User: The target is a fungal adenine phosphoribosyltransferase.

Target sequence: MSSSSAPNASAQVTGHSTSHSSSAAELASLKVSLRAALRQFPDFPSPGILFEDILPIFADPTLHEALIRSLELHILESSGGQKPDVIVGLEARGFLMGPSLALRLGAAFVPVRKQGKLPGPCETQGYEKEYGTDFFQMQAGSIKPGQKVIVVDDIIATGGSAKAGGELIQKMGGELLGFIFLLELEFLHGRDKLPAPVHTLLTGQA

Starting minibinder: PELTPKQLKEFMQVYQALVIYADDEDDVEDIAEHMDELLEKYGLTAEEAKQAAQAQAPEKYNEAIRRGMEVYKAFLERAAQR

This is the structural model for those sequences.
Amino acid sequence: MSSSSAPNASAQVTGHSTSHSSSAAELASLKVSLRAALRQFPDFPSPGILFEDILPIFADPTLHEALIRSLELHILESSGGQKPDVIVGLEARGFLMGPSLALRLGAAFVPVRKQGKLPGPCETQGYEKEYGTDFFQMQAGSIKPGQKVIVVDDIIATGGSAKAGGELIQKMGGELLGFIFLLELEFLHGRDKLPAPVHTLLTGQA
Amino acid sequence: PELTPKQLKEFMQVYQALVIYADDEDDVEDIAEHMDELLEKYGLTAEEAKQAAQAQAPEKYNEAIRRGMEVYKAFLERAAQR
């Protein structure tokens, strides 16, 4: 992340080319704006519910920009400035932010889908659940050995689909840098299942 | 049965999450599996947990408990038909 370094007669900007405090301050400010948008929907859909709906973020161009910038900054901070080669999005809500994030980072975007949704040869991973088994797929060759990969989705719950996606990436020889989510259902402990660092952009109040 | 404060919190998280994520079958399934784990852990039926939660939680949460239970039962019916 480059810091602002443009000289200005009316303002003085002290830029460090990789200033952590500058990027961290920007990220913190963006998170405040994103968090505030989530917390504006009390008593929906029922009385006593504080609904944390992410869709209004996408419906507002300023908040959407803030979201993608926040993800970009978070990834660069957590990876020491190292950019991923590929962003992998989990079906279907990971598709909401994955392509835009990949574009910002200069990375490819690759989806993980449930079995039967992708054409051509696929790599497949099963995930056993109490009420059945789901199968997840990625197209063969979409991850090349040694490529650095980050997985994205909007919410982590039990972590099953994310785990399956991570295992697919590792099967194809990808280097799994981590997982990033907007929100987390902490009481489900899904992050404990995942084989790489887990980051949640918007932490709840409790 | 009477829930401890910890148990009440855990079930309330489940009911609220079921209401919030009711439109996503994969999320509902994940949350329902957690509900099943809590019921087994504490030796409760779903109805016992619901009745206890409604008796012990502030009244403003009664609708969320009721709706969450509806989502859970509807999911179980769908799962049984697979």

Advisor: All structures and outcomes here come from prediction rather than measurement.

User: The first round is E29F/E63F. Binder E29 forms a salt bridge with target K129 and touches Y131, while binder E63 rests on target P47. Is this predicted to make a weaker binder?

Advisor: Yes, a weaker one in the predictions, so the start remains the template. No reliable pose emerges. Losing the salt bridge may matter, but neither replacement is tested alone.

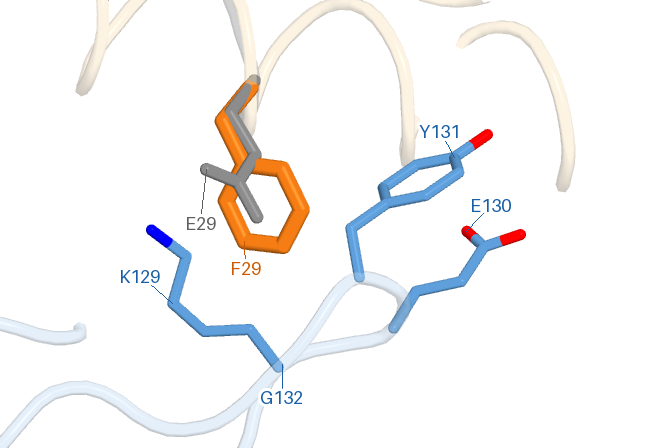
E29F laid onto the earlier pose near target K129 and Y131, with the old side chain gray, the new one orange and target residues blue. These views use one predicted model apiece and draw its polar contacts as dashes; the text follows the consensus of the predictions, so the two can differ.

User: Next is Q16K/D24W. Binder Q16 touches target I49, and binder D24 pairs with target R93. Is predicted binding worse than the template's?

Advisor: No, it's predicted to be better, and this becomes the template. K16 still touches I49, W24 lies against R93, and binder D30 gains a salt bridge with target K129. An aromatic ring can suit arginine's flat, charged end, though either replacement could be responsible.

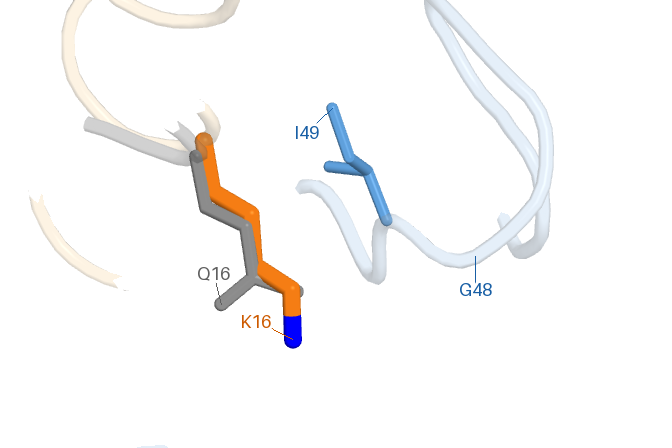
Q16K beside target G48 and I49.

User: Binder D27 also forms a salt bridge with target R93. Does D27I tend to improve or spoil modelled binding?

Advisor: It improves modelled binding greatly and joins the template. I27 meets target I155, as does binder W24, and binder D30 adds a hydrogen bond to the backbone of target T158. This partly nonpolar patch probably suits a hydrophobic side chain better than a charge.

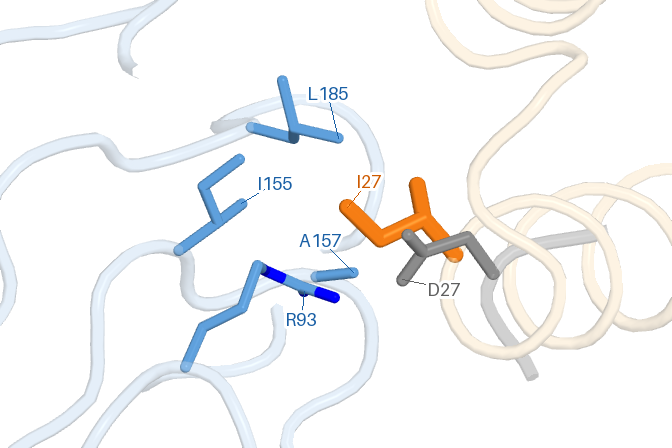
D27I among target R93, I155, A157 and L185.

User: Binder Y21 sits against target L185, and binder I27 against target I155. Before I order Y21M/I27W, is it expected to hurt binding?

Advisor: Yes, predicted binding suffers badly, with no dependable pose. Methionine may fill the tyrosine's space poorly, or tryptophan may crowd its neighbours. The template stays.

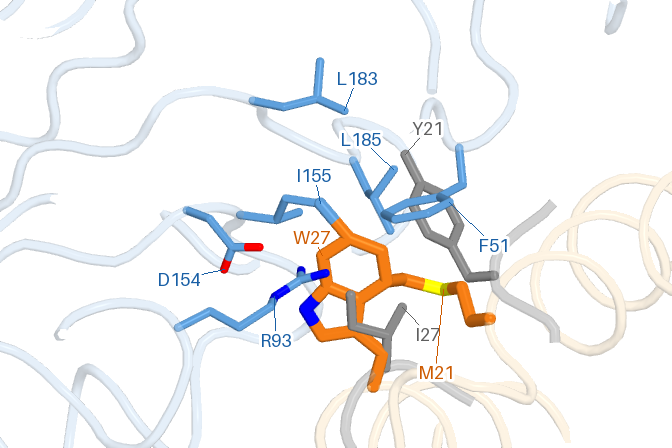
Y21M/I27W near target F51, R93, I155 and L185.

User: Binder K16 touches target I49, and binder W24 contacts target I54, R93 and I155. Does K16V/W24V leave predicted binding unchanged?

Advisor: Yes, the prediction is about the same, so the template is kept. The pose shifts, with V16 reaching target F44 and P45 while V24 only grazes R93. Binder M12 and I20 pick up target F44 and F41, respectively, perhaps offsetting the lost ring.

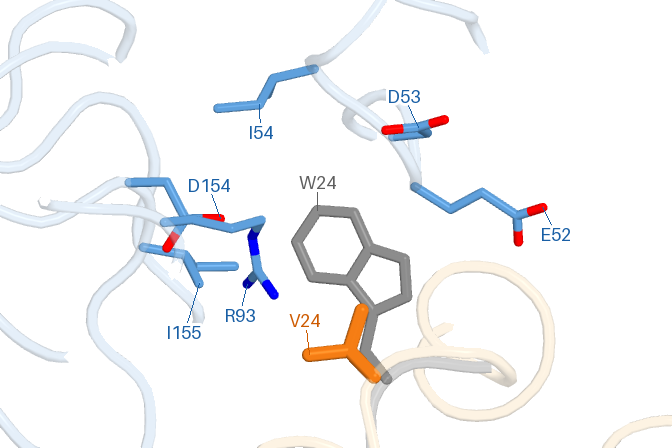
W24V near target I54, R93 and I155.

User: Binder Y21 leans on target L185, and binder Y61 on target G48. Can I order Y21V/Y61R without expecting to lose binding?

Advisor: No, predicted binding drops steeply, and both tyrosines stay. The variant cannot be placed confidently. Valine may leave a gap at position 21, although the new arginine could also contribute.

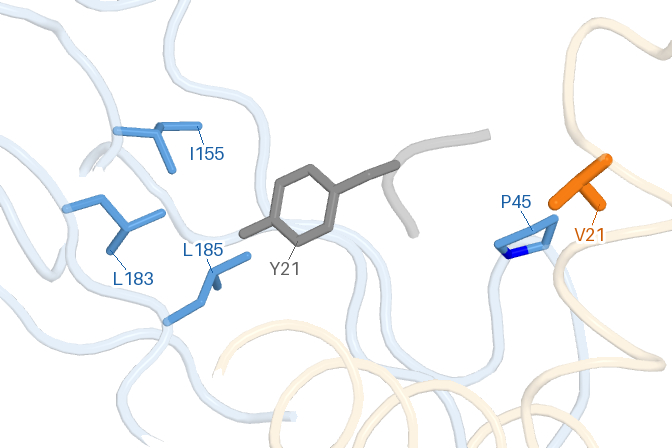
Y21V overlaid on the earlier pose, near target I155, L183 and L185.

User: V14D/Y21W changes that same Y21 along with binder V14, which just brushes target F187. Might the modelled binder be weaker?

Advisor: Yes, far weaker as modelled, with no trustworthy pose, so it is set aside. Tryptophan may be too bulky, or aspartate may put a charge in nonpolar surroundings.

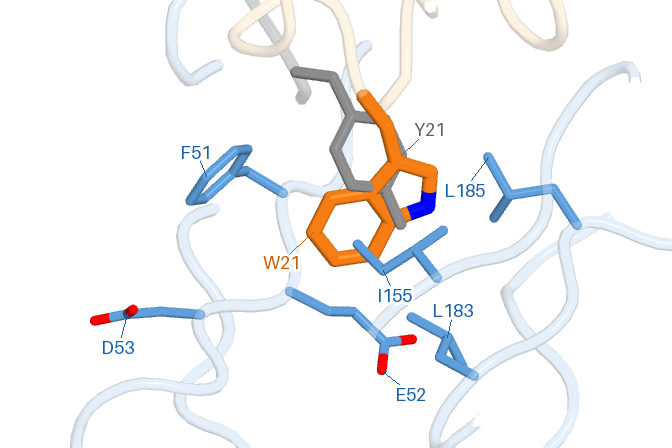
Y21W near target F51, E52, I155 and L185.

User: Binder D30 touches target A157 and T158, hydrogen bonding to the threonine's side chain and backbone. Is D30Y predicted to bind worse than the template?

Advisor: Yes, the prediction is much worse, and D30 stays. There is no convincing pose to inspect, but a large ring probably cannot reproduce the small carboxylate's close hydrogen bonds with this loop.

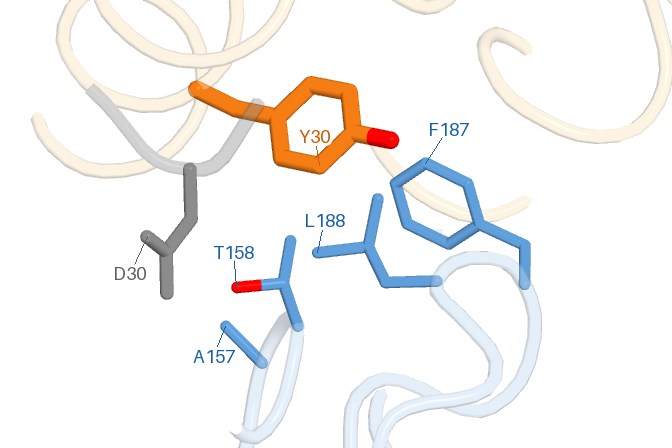
D30Y laid onto the earlier pose beside target A157 and T158.

User: Binder V14 grazes target F187, while binder W24 covers target I54, R93 and I155. Would V14A/W24D improve or spoil predicted binding?

Advisor: It seems to do neither, and the template holds. A14 remains marginal, D24 restores the salt bridge with R93, and binder I27 loses target I155. Charge pairing may be a fair substitute for ring packing at position 24.

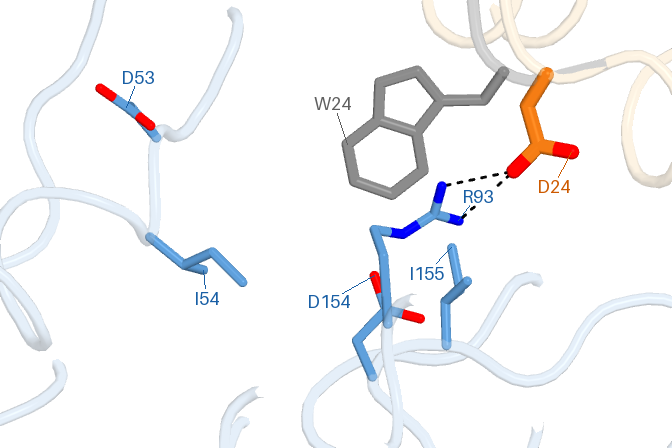
W24D near target I54, R93 and I155.

User: Binder E33 touches target E130 and Y131, hydrogen bonding to E130's backbone. Binder H34 rests on target F187 and L188. Before I order E33Y/H34I, is it predicted to hurt?

Advisor: Yes, computed binding suffers, so neither is kept. Y33 touches E130 without the hydrogen bond, and I34 contacts target T158 and L188 but leaves F187. Either loss might outweigh the new contacts between binder A32 and target Y131.

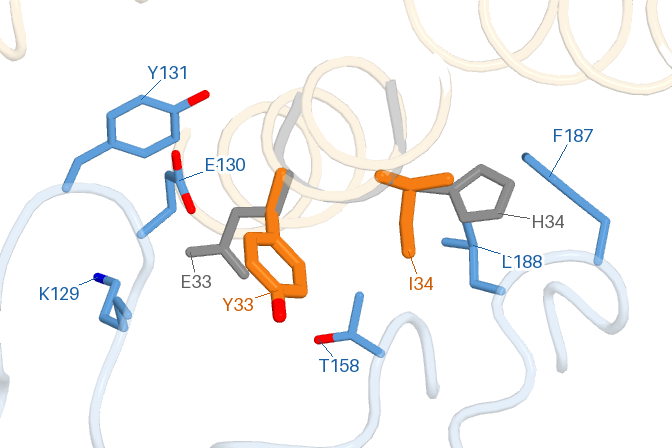
E33Y/H34I with target E130, Y131, T158, F187 and L188.

User: Binder I27 contacts target I155, and binder K60 scarcely reaches target P47 and G48. Does I27F/K60I leave modelled binding unchanged?

Advisor: No, modelled binding falls sharply and the pose is uncertain, so the template stands. Since K60 is peripheral, crowding by phenylalanine is a plausible cause, though it is not isolated.

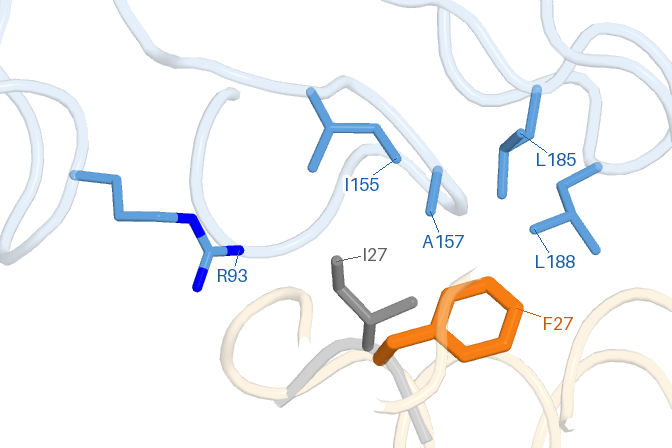
I27F among target R93, I155, L185 and L188.

User: Binder D26 has no consistent target contact in this template. Can I order D26P and expect binding to hold?

Advisor: No, binding is expected to drop heavily, so D26 remains. Proline has no steady partner either, and contacts don't explain the result. Its rigid backbone may disturb the start of the binder's second helix.

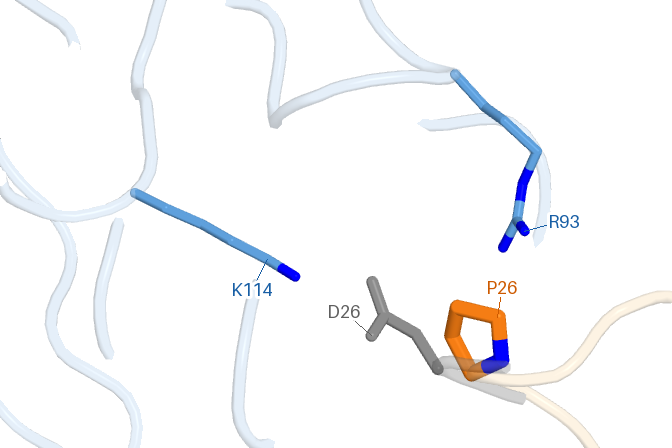
D26P with target R93 and K114.

User: Binder L76, in the fourth helix, lies against target Y131. Does L76Y make a weaker binder in the predictions?

Advisor: Yes, it is predicted to be weaker, and leucine stays. Y76 keeps Y131 and hydrogen bonds to target E130, but binder E33 loses its packing with Y131 and binder D36 its hydrogen bond to it. The larger ring may unsettle that cluster.

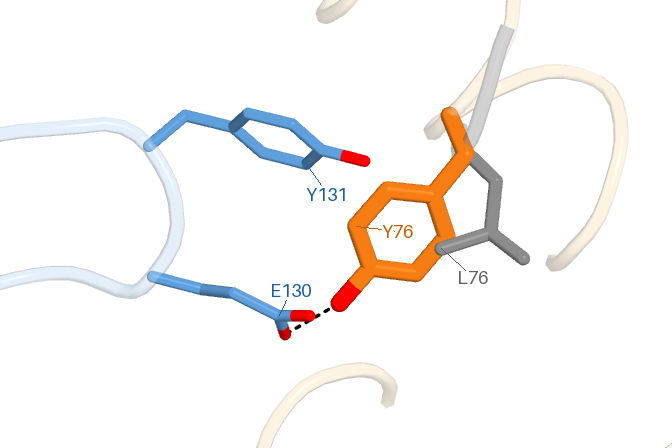
L76Y beside target E130 and Y131.

User: This round is I27W/A79M. Binder I27 touches target I155, and binder A79 touches target Y131. Is computed binding worse than the template's?

Advisor: Yes, computed binding is far worse, so neither carries forward. W27 contacts target R93 and I155, and M79 keeps Y131. However, binder W24 loses I155 and binder D30 loses its bond to target T158's backbone, suggesting that bulk at 27 displaces neighbours. M79 may share the blame.

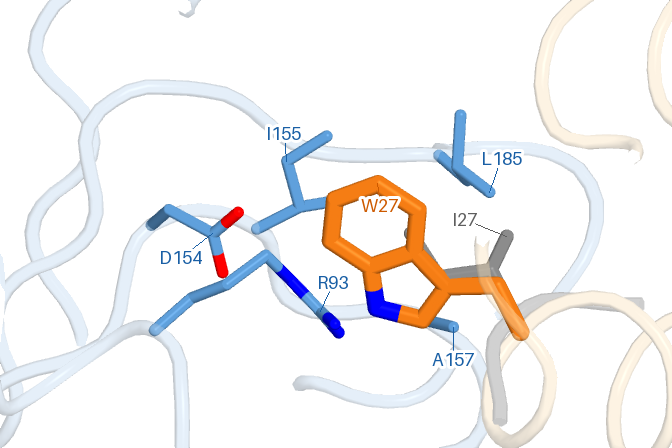
I27W near target R93, I155 and A157.

User: Binder V14 skims target F187. Binder E29 pairs with target K129 but also lies near the negative target D134. Does V14R/E29I tend to improve or spoil predicted binding?

Advisor: It spoils predicted binding severely, leaving no reliable pose, and the template is retained. As in the first round, removing the salt bridge may be costly, though arginine could also fit poorly at 14.

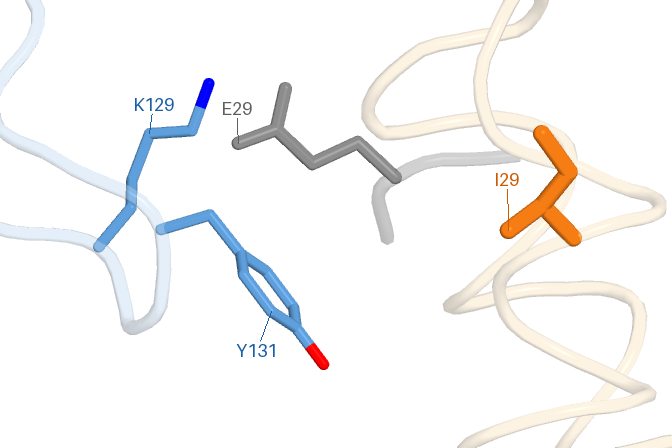
E29I overlaid on the earlier pose beside target K129 and Y131.

User: Binder K16 rests on target I49, and binder I31 hardly reaches target L188. Before I order K16I/I31L, is it expected to hurt binding?

Advisor: No, it's actually predicted to help, and becomes the template. In a shifted pose, I16 meets target F41 and F44, while L31 meets target F187 and L188. Binder I20 and Y21 gain target F41 and F51, respectively. Fuller hydrophobic packing is the likely reason, with neither replacement separately credited.

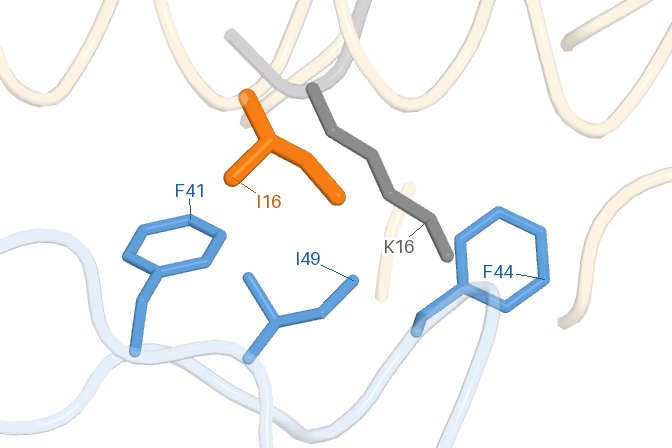
K16I with target F41, F44 and I49.

User: Binder I27 now only brushes target R93, I155 and L185. Does I27H leave predicted binding unchanged?

Advisor: No, predicted binding goes down, so isoleucine stays. H27 hydrogen bonds to R93 and touches I155, but binder D30 loses its bond to target T158's backbone. The new polar contact may not repay that loss.

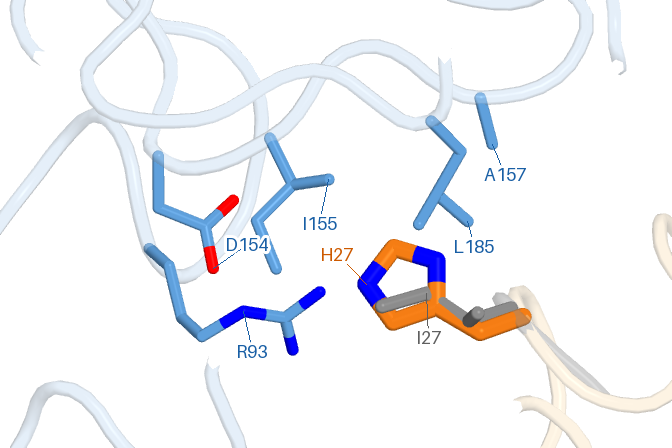
I27H near target R93, I155 and A157.

User: Which design ranks best overall?

Advisor: The one carrying Q16I/D24W/D27I/I31L, predicted to bind far better than the start.

Its sequence: PELTPKQLKEFMQVYIALVIYADWEDIVEDLAEHMDELLEKYGLTAEEAKQAAQAQAPEKYNEAIRRGMEVYKAFLERAAQR

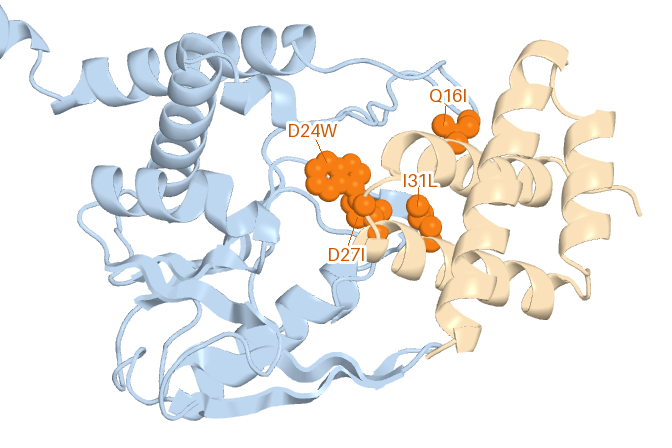
The whole final complex, with the target pale blue, the binder pale orange and side chains that differ from the start as orange spheres.

User: What does this target want from a binder?

Advisor: The predictions favor medium-sized aliphatic side chains at its hydrophobic patches. Isoleucine at binder position 27, near target I155, is the clearest case. Binder I16 against target F41 and F44, and binder L31 against target F187 and L188, are supported as a pair.

They also favor keeping binder D30 for its hydrogen bonds to target T158, and binder L76 beside target Y131. Paired replacements suggest keeping binder Y21 against target L185, an acid at binder 29 for target K129, and binder E33 and H34 against target E130 and F187. Binder position 24 appears tolerant, accepting tryptophan, aspartate or valine in the combinations tried.

The predictions argue against aromatic rings at binder 27, proline at 26, and tyrosine at 30 or 76. An added hydrogen bond seems a poor trade when it disrupts those already holding the target's loops.